User: The target is a ParB/Sulfiredoxin domain-containing protein from Arcobacter ellisii: MKLDEIIILDRLRSINTDMISPLSDSIQRNGLLNPITINQNNILISGYHRYTACKELNFETILCNIVNTEDEDKMKLIEIDENLIRAELE

The starting binder is an antibody Fv: VH: EVQLVQSGAEVKKPGASVKVSCKASGYNFTASSIHWVRQAPGQGLEWMGRIYIKLDEINYAQKFQGRVTMTRDTSISTAYMELSRLRSDDTAVYYCARDQLDYWGQGTLVTVSS VL: QSVLTQPPSVSEAPRQRVTISCSGSSSNIGDYDVHWYQQLPGKAPKLLIYYDNRRPAGVSDRFSGSKSGTSASLAISGLQSEDEADYYCAAFDDSLDGWVFGGGTKLTVL

Predicted structure:
């Protein structure tokens, strides 16, 4: 999926900005190990830290899982992102 | 290179409407959002609203609800903001800005005078 | 009145350091990332700091940002005459369901 096709909504809560640099370092060495999640409309559901790291590394594409979700379910999945950051840093 | 190029300055009378355009280039306009922000002379920045381009989903600041209309034409990568029932305190520079306000247009001066 | 509170002006000598504060609430800075903008005289705002403390490509490392609780700060070291500008903080606000700005801070380099 091209990074520039992913839609970011305003209501995304504050990210843990301290995690972006270590995450970028891991992704640069190992590639993106855990895909981000988008819906069928290309709205980012989970993986905003990984998205930001890849964007700052100037990646053109990013590994994605696509879920068929309504916008309400999107908010539930955003909360999973912190766990996947930890997995990517391992 | 990301660019947002706005239409030229306008002079309007009270009660009229103005429509400002914002033409995007150098990125995927359709997957983006466009904000409109204004700045009265010698004053700070005031958020007016935002449109998600692909979704055609709009949120207006409450102050402008009922007077502002935000639209877009994806075929020419252009966003529009129309402000109606103008009054003298609407004199300002009007900016468009992309996404989380990362790139800004050059601004469009709208002067409202009798 | 601006939703985010900034000092109206700050001044400092060349090559010194200055900080600009931005005070908000739990409905904005407390839950959402802070961005900082530089506005040179007669120019559009330019992104200076995003996500509280990150710099876009091309922005000098003399600029740094931080956030604690519901307050944020922009620091500028090694002040140069080119830094004379207005500086704005911004964040999304839950209660207003939209973006809010600080009132702006005019920086003078003496």
């Amino acid at each position: 999926m091209k990074l520039d096709e992913i839609i970011i909504l305003d209501r995304l809560r504050s990210i843990n900005t301290d995690m972006i640099s270590p995450l970028s370092d891991s992704i640069q060495r190992n590639g993106l190990l855990n895909p981000i999640t988008i819906n069928q409309n290309n709205i980012l559901i989970s993986g905003y830290h990984r998205y930001t790291a890849c964007k700052e590394l100037n990646f053109e594409t990013i590994l994605c899982n696509i879920v068929n979700t309504e916008d309400e379910d999107k908010m539930k999945l955003i909360e999973i992102d912190e766990n996947l950051i930890r997995a990517e840093l391992e | 290179e990301v660019q947002l190029v706005q239409s030229g300055a306008e002079v309007k009378k009270p009660g009229a409407s103005v429509k400002v355009s914002c033409k995007a280039s150098g990125y995927n306009f359709t997957a983006s959002s466009i904000h409109w922000v204004r700045q009265a002379p010698g004053q700070g920045l005031e958020w007016m609203g935002r449109i998600y381009i692909k979704l055609d989903e709009i949120n207006y600041a409450q102050k402008f609800q009922g007077r502002v209309t935000m639209t877009r034409d994806t075929s020419i990568s252009t966003a529009y903001m129309e402000l109606s029932r103008l009054r003298s305190d609407d004199t300002a520079v009007y900016y468009c800005a992309r996404d989380q306000l990362d790139y800004w247009g050059q601004g469009t001066l709208v002067t409202v005078s009798s | 009145q601006s939703v985010l509170t900034q000092p109206p002006s700050v001044s400092e000598a060349p090559r010194q350091r200055v900080t600009i504060s931005c005070s908000g609430s739990s409905s904005n800075i407390g839950d959402y990332d802070v961005h900082w903008y530089q506005q040179l005289p007669g120019k559009a705002p330019k992104l200076l700091i995003y996500y509280d403390n990150r710099r876009p490509a091309g922005v000098s490392d003399r600029f740094s940002g931080s956030k604690s609780g519901t307050s944020a700060s922009l620091a500028i070291s090694g002040l140069q005459s080119e830094d004379e500008a207005d500086y704005y903080c911004a964040a999304f606000d839950d209660s207003l369901d939209g973006w809010v700005f600080g009132g702006g801070t005019k920086l003078t380099v003496l």

How does it sit on the target?

Advisor: Every structure and outcome here is computed, with nothing measured in a lab. Numbering is sequential along each chain, not by an antibody scheme.

Heavy R50, heavy Y52, light F92 and light W99 gather around target D10. Light D31, D94 and D97 supply negative charges near target R11 and R13, with light Y32 lying alongside. Heavy CDR1 meets target D4 and E5, while light CDR2 covers target I15, I20, Y48 and E56. This is our first template, the best design so far, on which each variant is built.

User: Do light D33Y, R54T and D97W together weaken or strengthen binding?

Advisor: They weaken predicted binding. In the template, light D33 hydrogen-bonds to target S14 and I15, and light R54 and D97 form salt bridges with target E56 and R11. The variant has no reliable pose, but removing two charge pairs is a plausible cause.

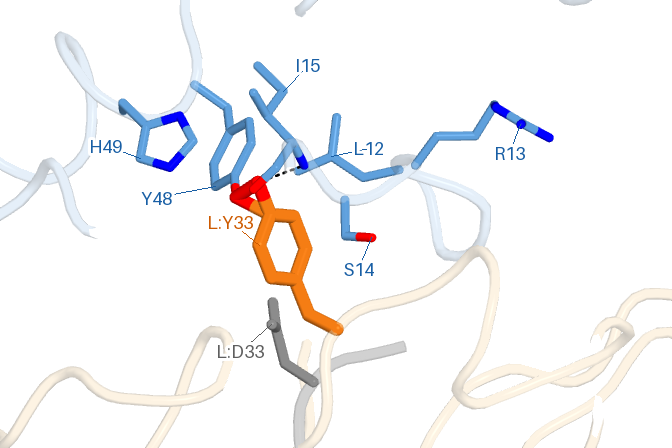
Light D33Y near target S14 and I15, with the old side chain gray, the new one orange and target residues blue. Only one of the repeated predictions is pictured each time, with dashes for its possible hydrogen bonds; the description keeps to bonds found in a majority of the models.

User: Claim: the heavy H35Y, R50Q and L55R variant binds better than the template. Agree or disagree?

Advisor: Disagree; it is predicted to bind far worse. Heavy H35 and L55 only graze the target, whereas heavy R50 makes a salt bridge with target D10 that glutamine cannot reproduce. That may matter, but the new pose is uncertain and the mutations cannot be separated.

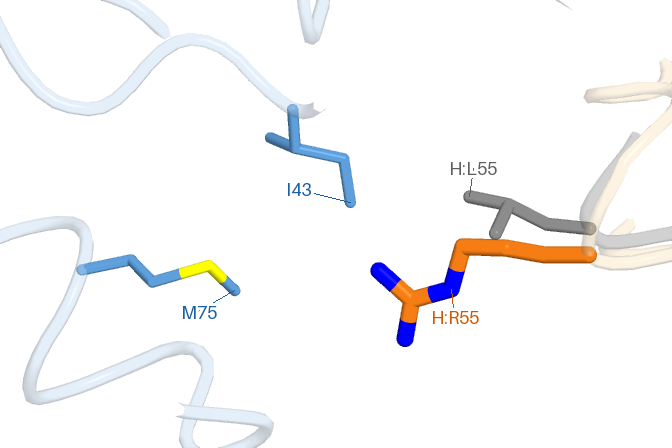
Heavy L55R with target I43 and M75.

User: Does heavy Y52F cost us anything in binding?

Advisor: Yes, predicted binding drops. The tyrosine rests against target L9 and hydrogen-bonds to the backbone of target D10. Phenylalanine lacks only the hydroxyl, which suggests that this bond matters, although the variant cannot be placed with confidence.

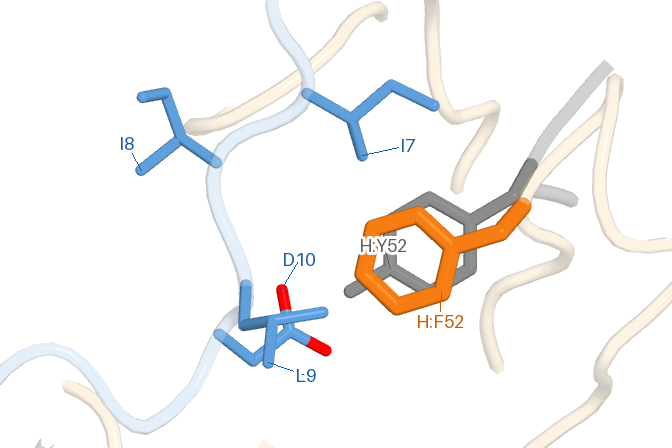
Heavy Y52F beside target L9 and D10.

User: Does light F92H weaken or strengthen binding?

Advisor: It strengthens predicted binding and joins the template. Either ring lies against target D10 and R11, but polar histidine may suit those charged neighbours better. Elsewhere, heavy Q100 gains a hydrogen bond to target D10, heavy L55 settles against target I43, and light D97 against target R11.

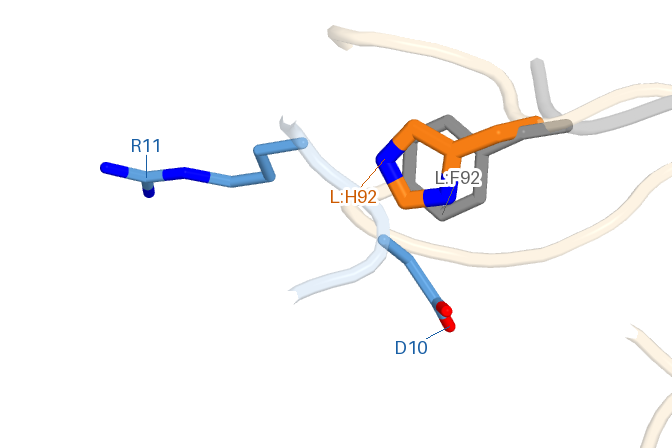
Light F92H beside target D10 and R11.

User: Claim: heavy A31K and Q100F with light D31Y make a better binder. Agree?

Advisor: Disagree; modelled binding is far worse. In the template, heavy A31 touches target E5, heavy Q100 bonds to target D10, and the light D31 backbone bonds to target S14. Larger side chains may crowd these sites, though there is no dependable pose to confirm it.

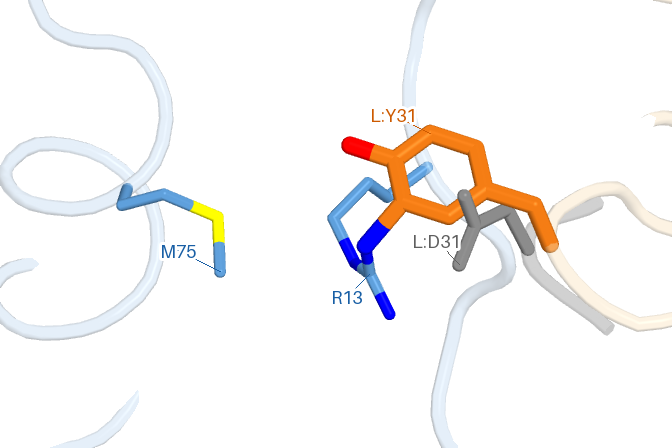
Light D31Y with target R13 and M75.

User: Do heavy Y52K and Q100S with light W99S cost us anything?

Advisor: Yes, a large loss is predicted. All three original residues hydrogen-bond to target D10, and the two aromatics also supply packing. The new arrangement is unresolved, but these replacements probably dismantle the enclosure around that aspartate.

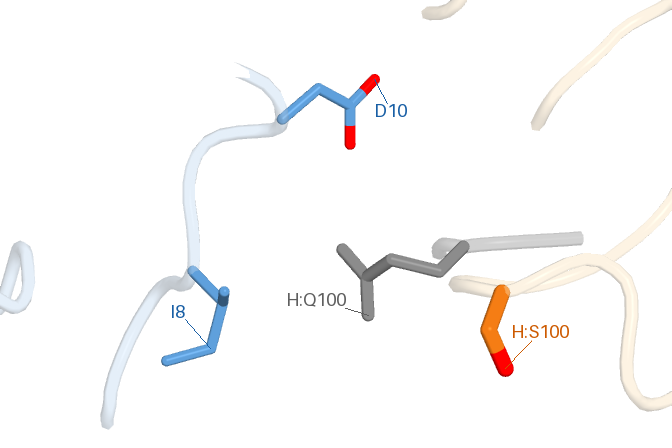
Heavy Q100S near target I8 and D10, with the variant laid onto the template's pose.

User: Does heavy D99N with light D31G weaken or strengthen binding?

Advisor: Neither; predicted binding is steady, and the template stays. Heavy position 99 only brushes target D10 either way. Light G31 keeps the hydrogen bonds to target S14, since they use backbone atoms that glycine also has.

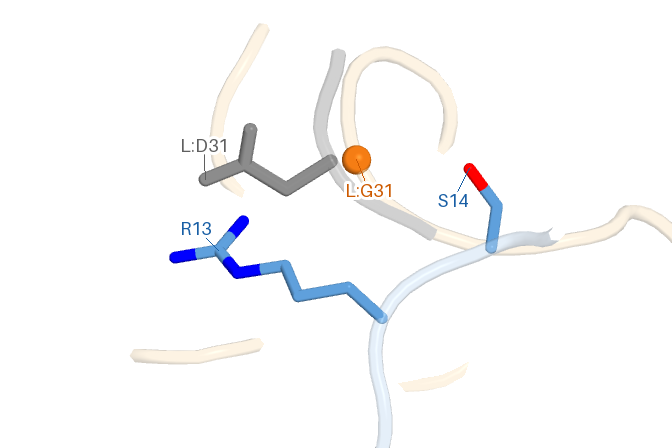
Light D31G beside target R13 and S14.

User: Claim: heavy D99N alone beats the template. Agree or disagree?

Advisor: Disagree; the prediction is about equal, so it is not kept. Contact with target D10 stays marginal. Heavy Q100 gains a bond to the target I8 backbone, but heavy R50 nears the like-charged target R11, and light D97 loses its packing there. These shifts may offset each other.

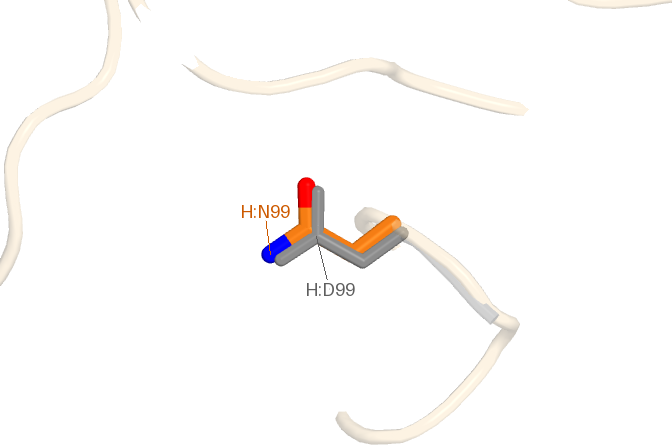
Heavy D99N, with no target residue close enough to draw.

User: Does heavy H35I with light Y32Q cost us anything?

Advisor: Yes, computed binding falls. Light Y32 lies along target R11 through R13 and bonds to the R11 backbone, while glutamine merely skims that stretch. Heavy I35 loses a faint contact with target D10, and hydrogen bonds elsewhere to target D10 and Y48 disappear. Losing the broad ring is a likely contributor, though it is not isolated.

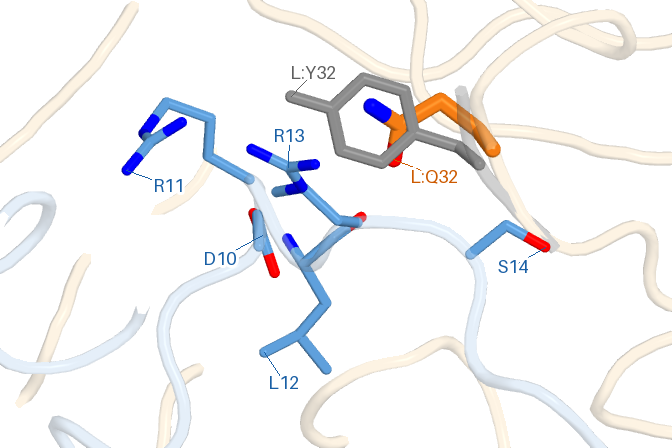
Light Y32Q along target R11, L12 and R13.

User: Do heavy N28H, light D31E and light D33F weaken or strengthen binding?

Advisor: They weaken it in the prediction. Heavy H28 still engages target D4, light E31 adds a salt bridge to target R13, and light F33 trades a bond to the target I15 backbone for packing against target T17 and Y48. However, heavy Q100 and light Y32 lose their bonds to target D10 and R11, which may outweigh the additions.

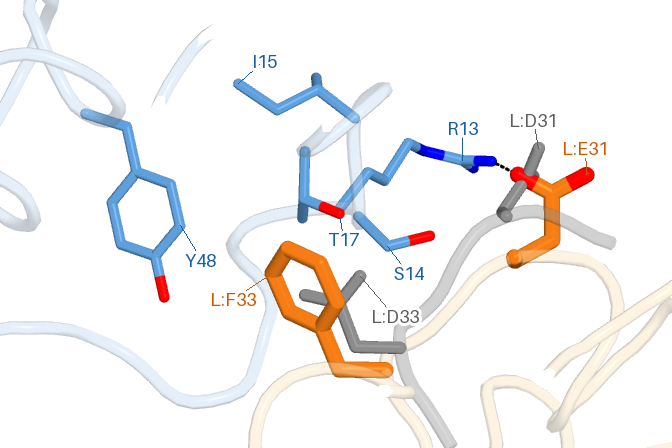
Light D33F and D31E near target R13, S14, T17 and Y48.

User: Claim: heavy Y52K alone gives a better binder. Agree?

Advisor: Disagree; expected binding is far worse, and no trustworthy pose emerges. Lysine lacks both the ring that covers target L9 and the hydroxyl available to the target D10 backbone. Since phenylalanine costs less, both features probably contribute.

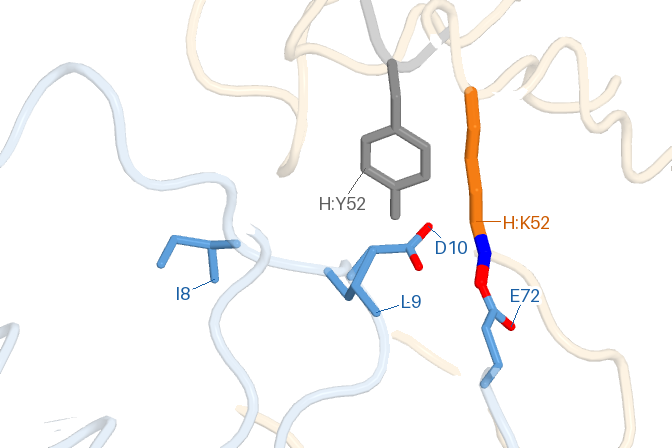
Heavy Y52K near target L9, D10 and E72.

User: Does heavy D56N with light D31G cost us anything?

Advisor: No, it gains predicted binding, and both mutations enter the template. Heavy position 56 has no stable contact before or after. Light G31 lets go of target S14, and light Y32 loses contacts with target R11 and R13. In exchange, heavy L55 reaches target I7, heavy E57 pairs with target R11, and heavy Q100 meets target R13. The effect appears indirect, and the contacts do not settle its cause.

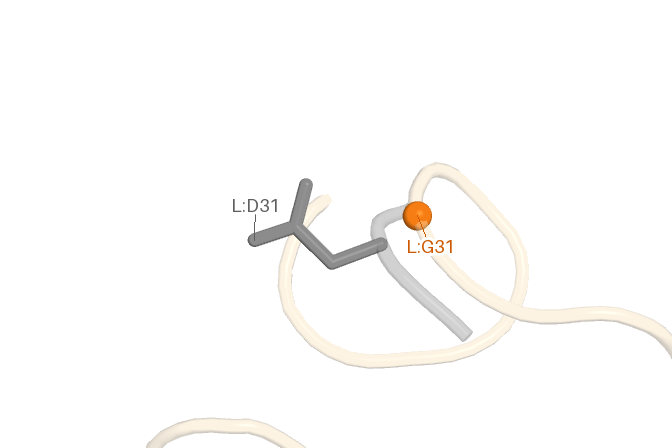
Light D31G, with no target residue near enough to show.

User: Does heavy Q100D with light D33S and G98A weaken or strengthen binding?

Advisor: It strengthens modelled binding, and all three carry forward. Heavy D100 gives up glutamine's bond to target D10 and forms a salt bridge with target R13. Light S33 gives up aspartate's bridge to that same arginine and only grazes target I15, while light position 98 remains without steady contact.

Light G31 and Y32 regain bonds to target S14 and R11, although heavy E57 and light D97 lose salt bridges to the latter. The relocated negative charge may suit target R13 better, but no mutation can take sole credit.

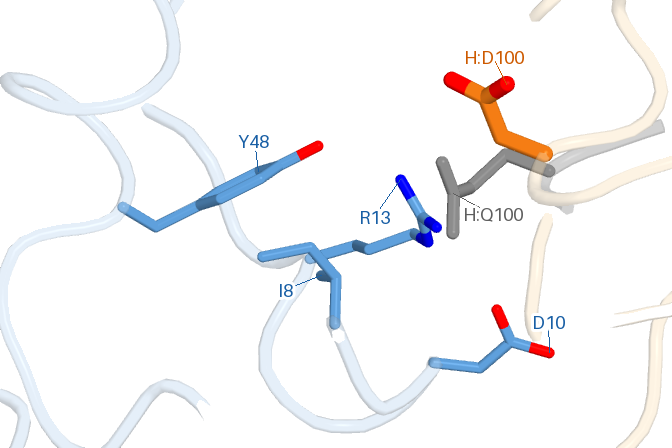
Heavy Q100D near target D10, R13 and Y48.

User: Claim: light D94N improves on this template. Agree or disagree?

Advisor: Disagree; predicted binding is about equal, and the template stands. Asparagine loses the salt bridge and backbone hydrogen bond to target R11, while light R54 gains contact with target T17. That charge pair seems dispensable here.

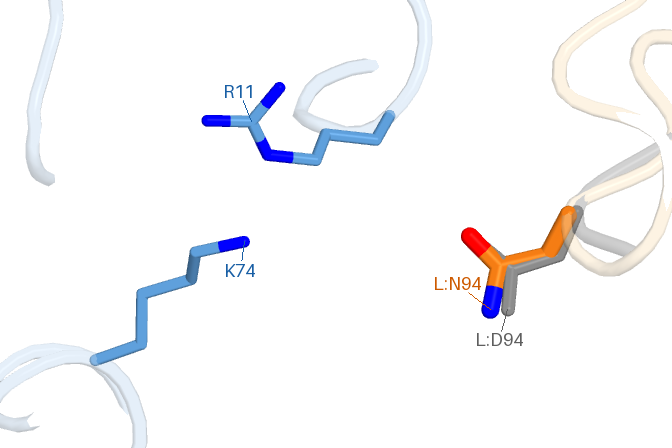
Light D94N with target R11 and K74.

User: Does light S33V cost us anything?

Advisor: Yes, predicted binding falls sharply. Valine presses against target I15, which serine only brushes, and light Y32 gains a bond to target K74. But light Y51 loses its backbone bond to target T17, and light D94 its links to target R11. A branched, nonpolar side chain may shift the neighbouring loops out of position.

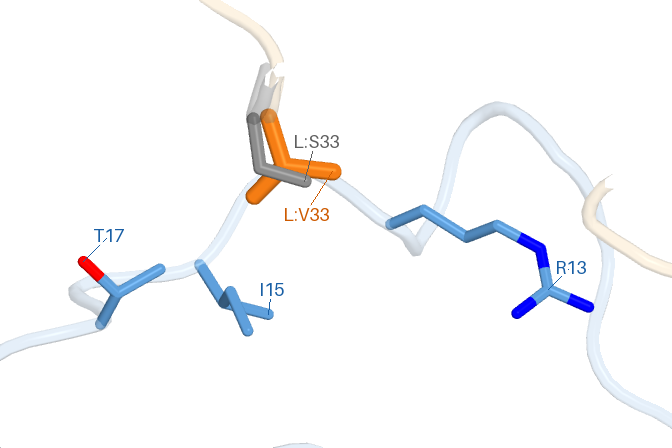
Light S33V near target R13, I15 and T17.

User: Do heavy L55F and D100Y with light D94N weaken or strengthen binding?

Advisor: They greatly weaken computed binding. Heavy F55 keeps leucine's contacts with target I7 and I43, while heavy Y100 touches target R13 without the salt bridge. Light N94 nearly leaves target R11, and light Y51 loses its bond to target T17. Because light D94N alone is neutral, suspicion falls on the heavy mutations, especially the lost charge.

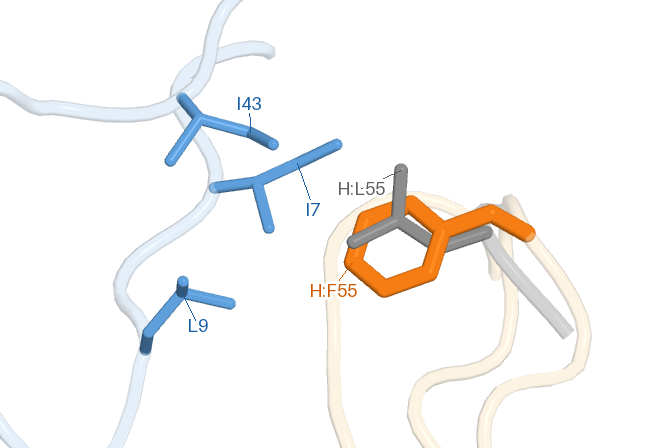
Heavy L55F beside target I7, L9 and I43.

User: Claim: the light G31L variant binds better than the template. Agree?

Advisor: Disagree; it is predicted to be about equal and is not adopted. Leucine keeps glycine's backbone bond to target S14, suggesting that the side chain matters little. Light R54 gains contact with target T17 and light D97 a salt bridge with target R11, without evident benefit.

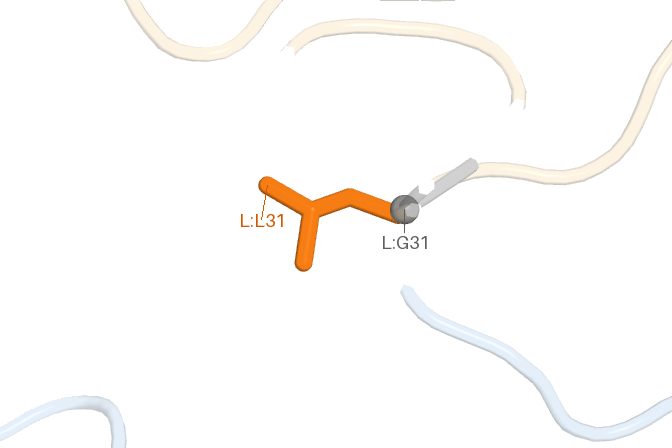
Light G31L, with no target residue within drawing range.

User: Which design is best overall?

Advisor: The one carrying heavy D56N and Q100D with light D31G, D33S, F92H and G98A. It has a confidently modelled interface and is predicted to bind far better than the start.

Its sequence is: VH: EVQLVQSGAEVKKPGASVKVSCKASGYNFTASSIHWVRQAPGQGLEWMGRIYIKLNEINYAQKFQGRVTMTRDTSISTAYMELSRLRSDDTAVYYCARDDLDYWGQGTLVTVSS VL: QSVLTQPPSVSEAPRQRVTISCSGSSSNIGGYSVHWYQQLPGKAPKLLIYYDNRRPAGVSDRFSGSKSGTSASLAISGLQSEDEADYYCAAHDDSLDAWVFGGGTKLTVL

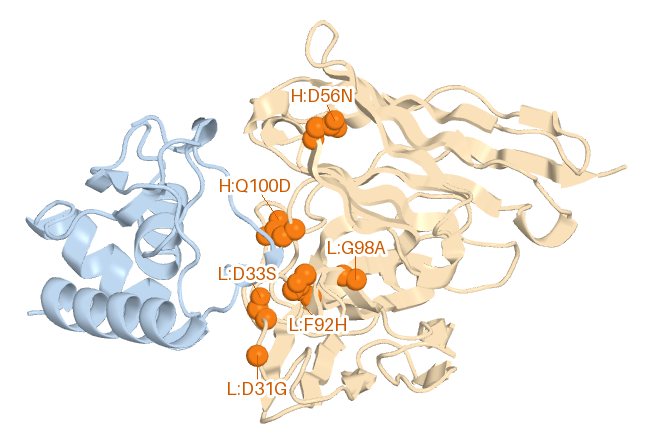
The final complex, with the target pale blue, the binder pale orange and side chains that differ from the start as orange spheres.

User: What does this target want from a binder?

Advisor: The predictions favor a close fit around target D10 through R13. Target D10 takes a positive partner at heavy R50 and hydrogen-bonding aromatics at heavy Y52 and light W99, with histidine preferred over phenylalanine at light 92. Target R13 takes an acid at heavy 100, and the light Y32 ring spans both target arginines. The evidence is clearest for heavy Y52 and light H92, since the others change only in combinations.

On the flanks, the favored design keeps hydrophobic heavy L55 against target I7 and I43, aromatic light Y51 against target I15 and Y48, and positive light R54 paired with target E56. Light 33 favors small, polar serine over valine. Light 31 accepts glycine or leucine, and light 94 aspartate or asparagine.

The predictions argue against removing the ring or hydroxyl of heavy Y52, stripping away the partners that enclose target D10, or adding hydrophobic bulk at light 33 or heavy 100. Extra packing appears to be a poor trade when it disturbs the hydrogen bonds nearby.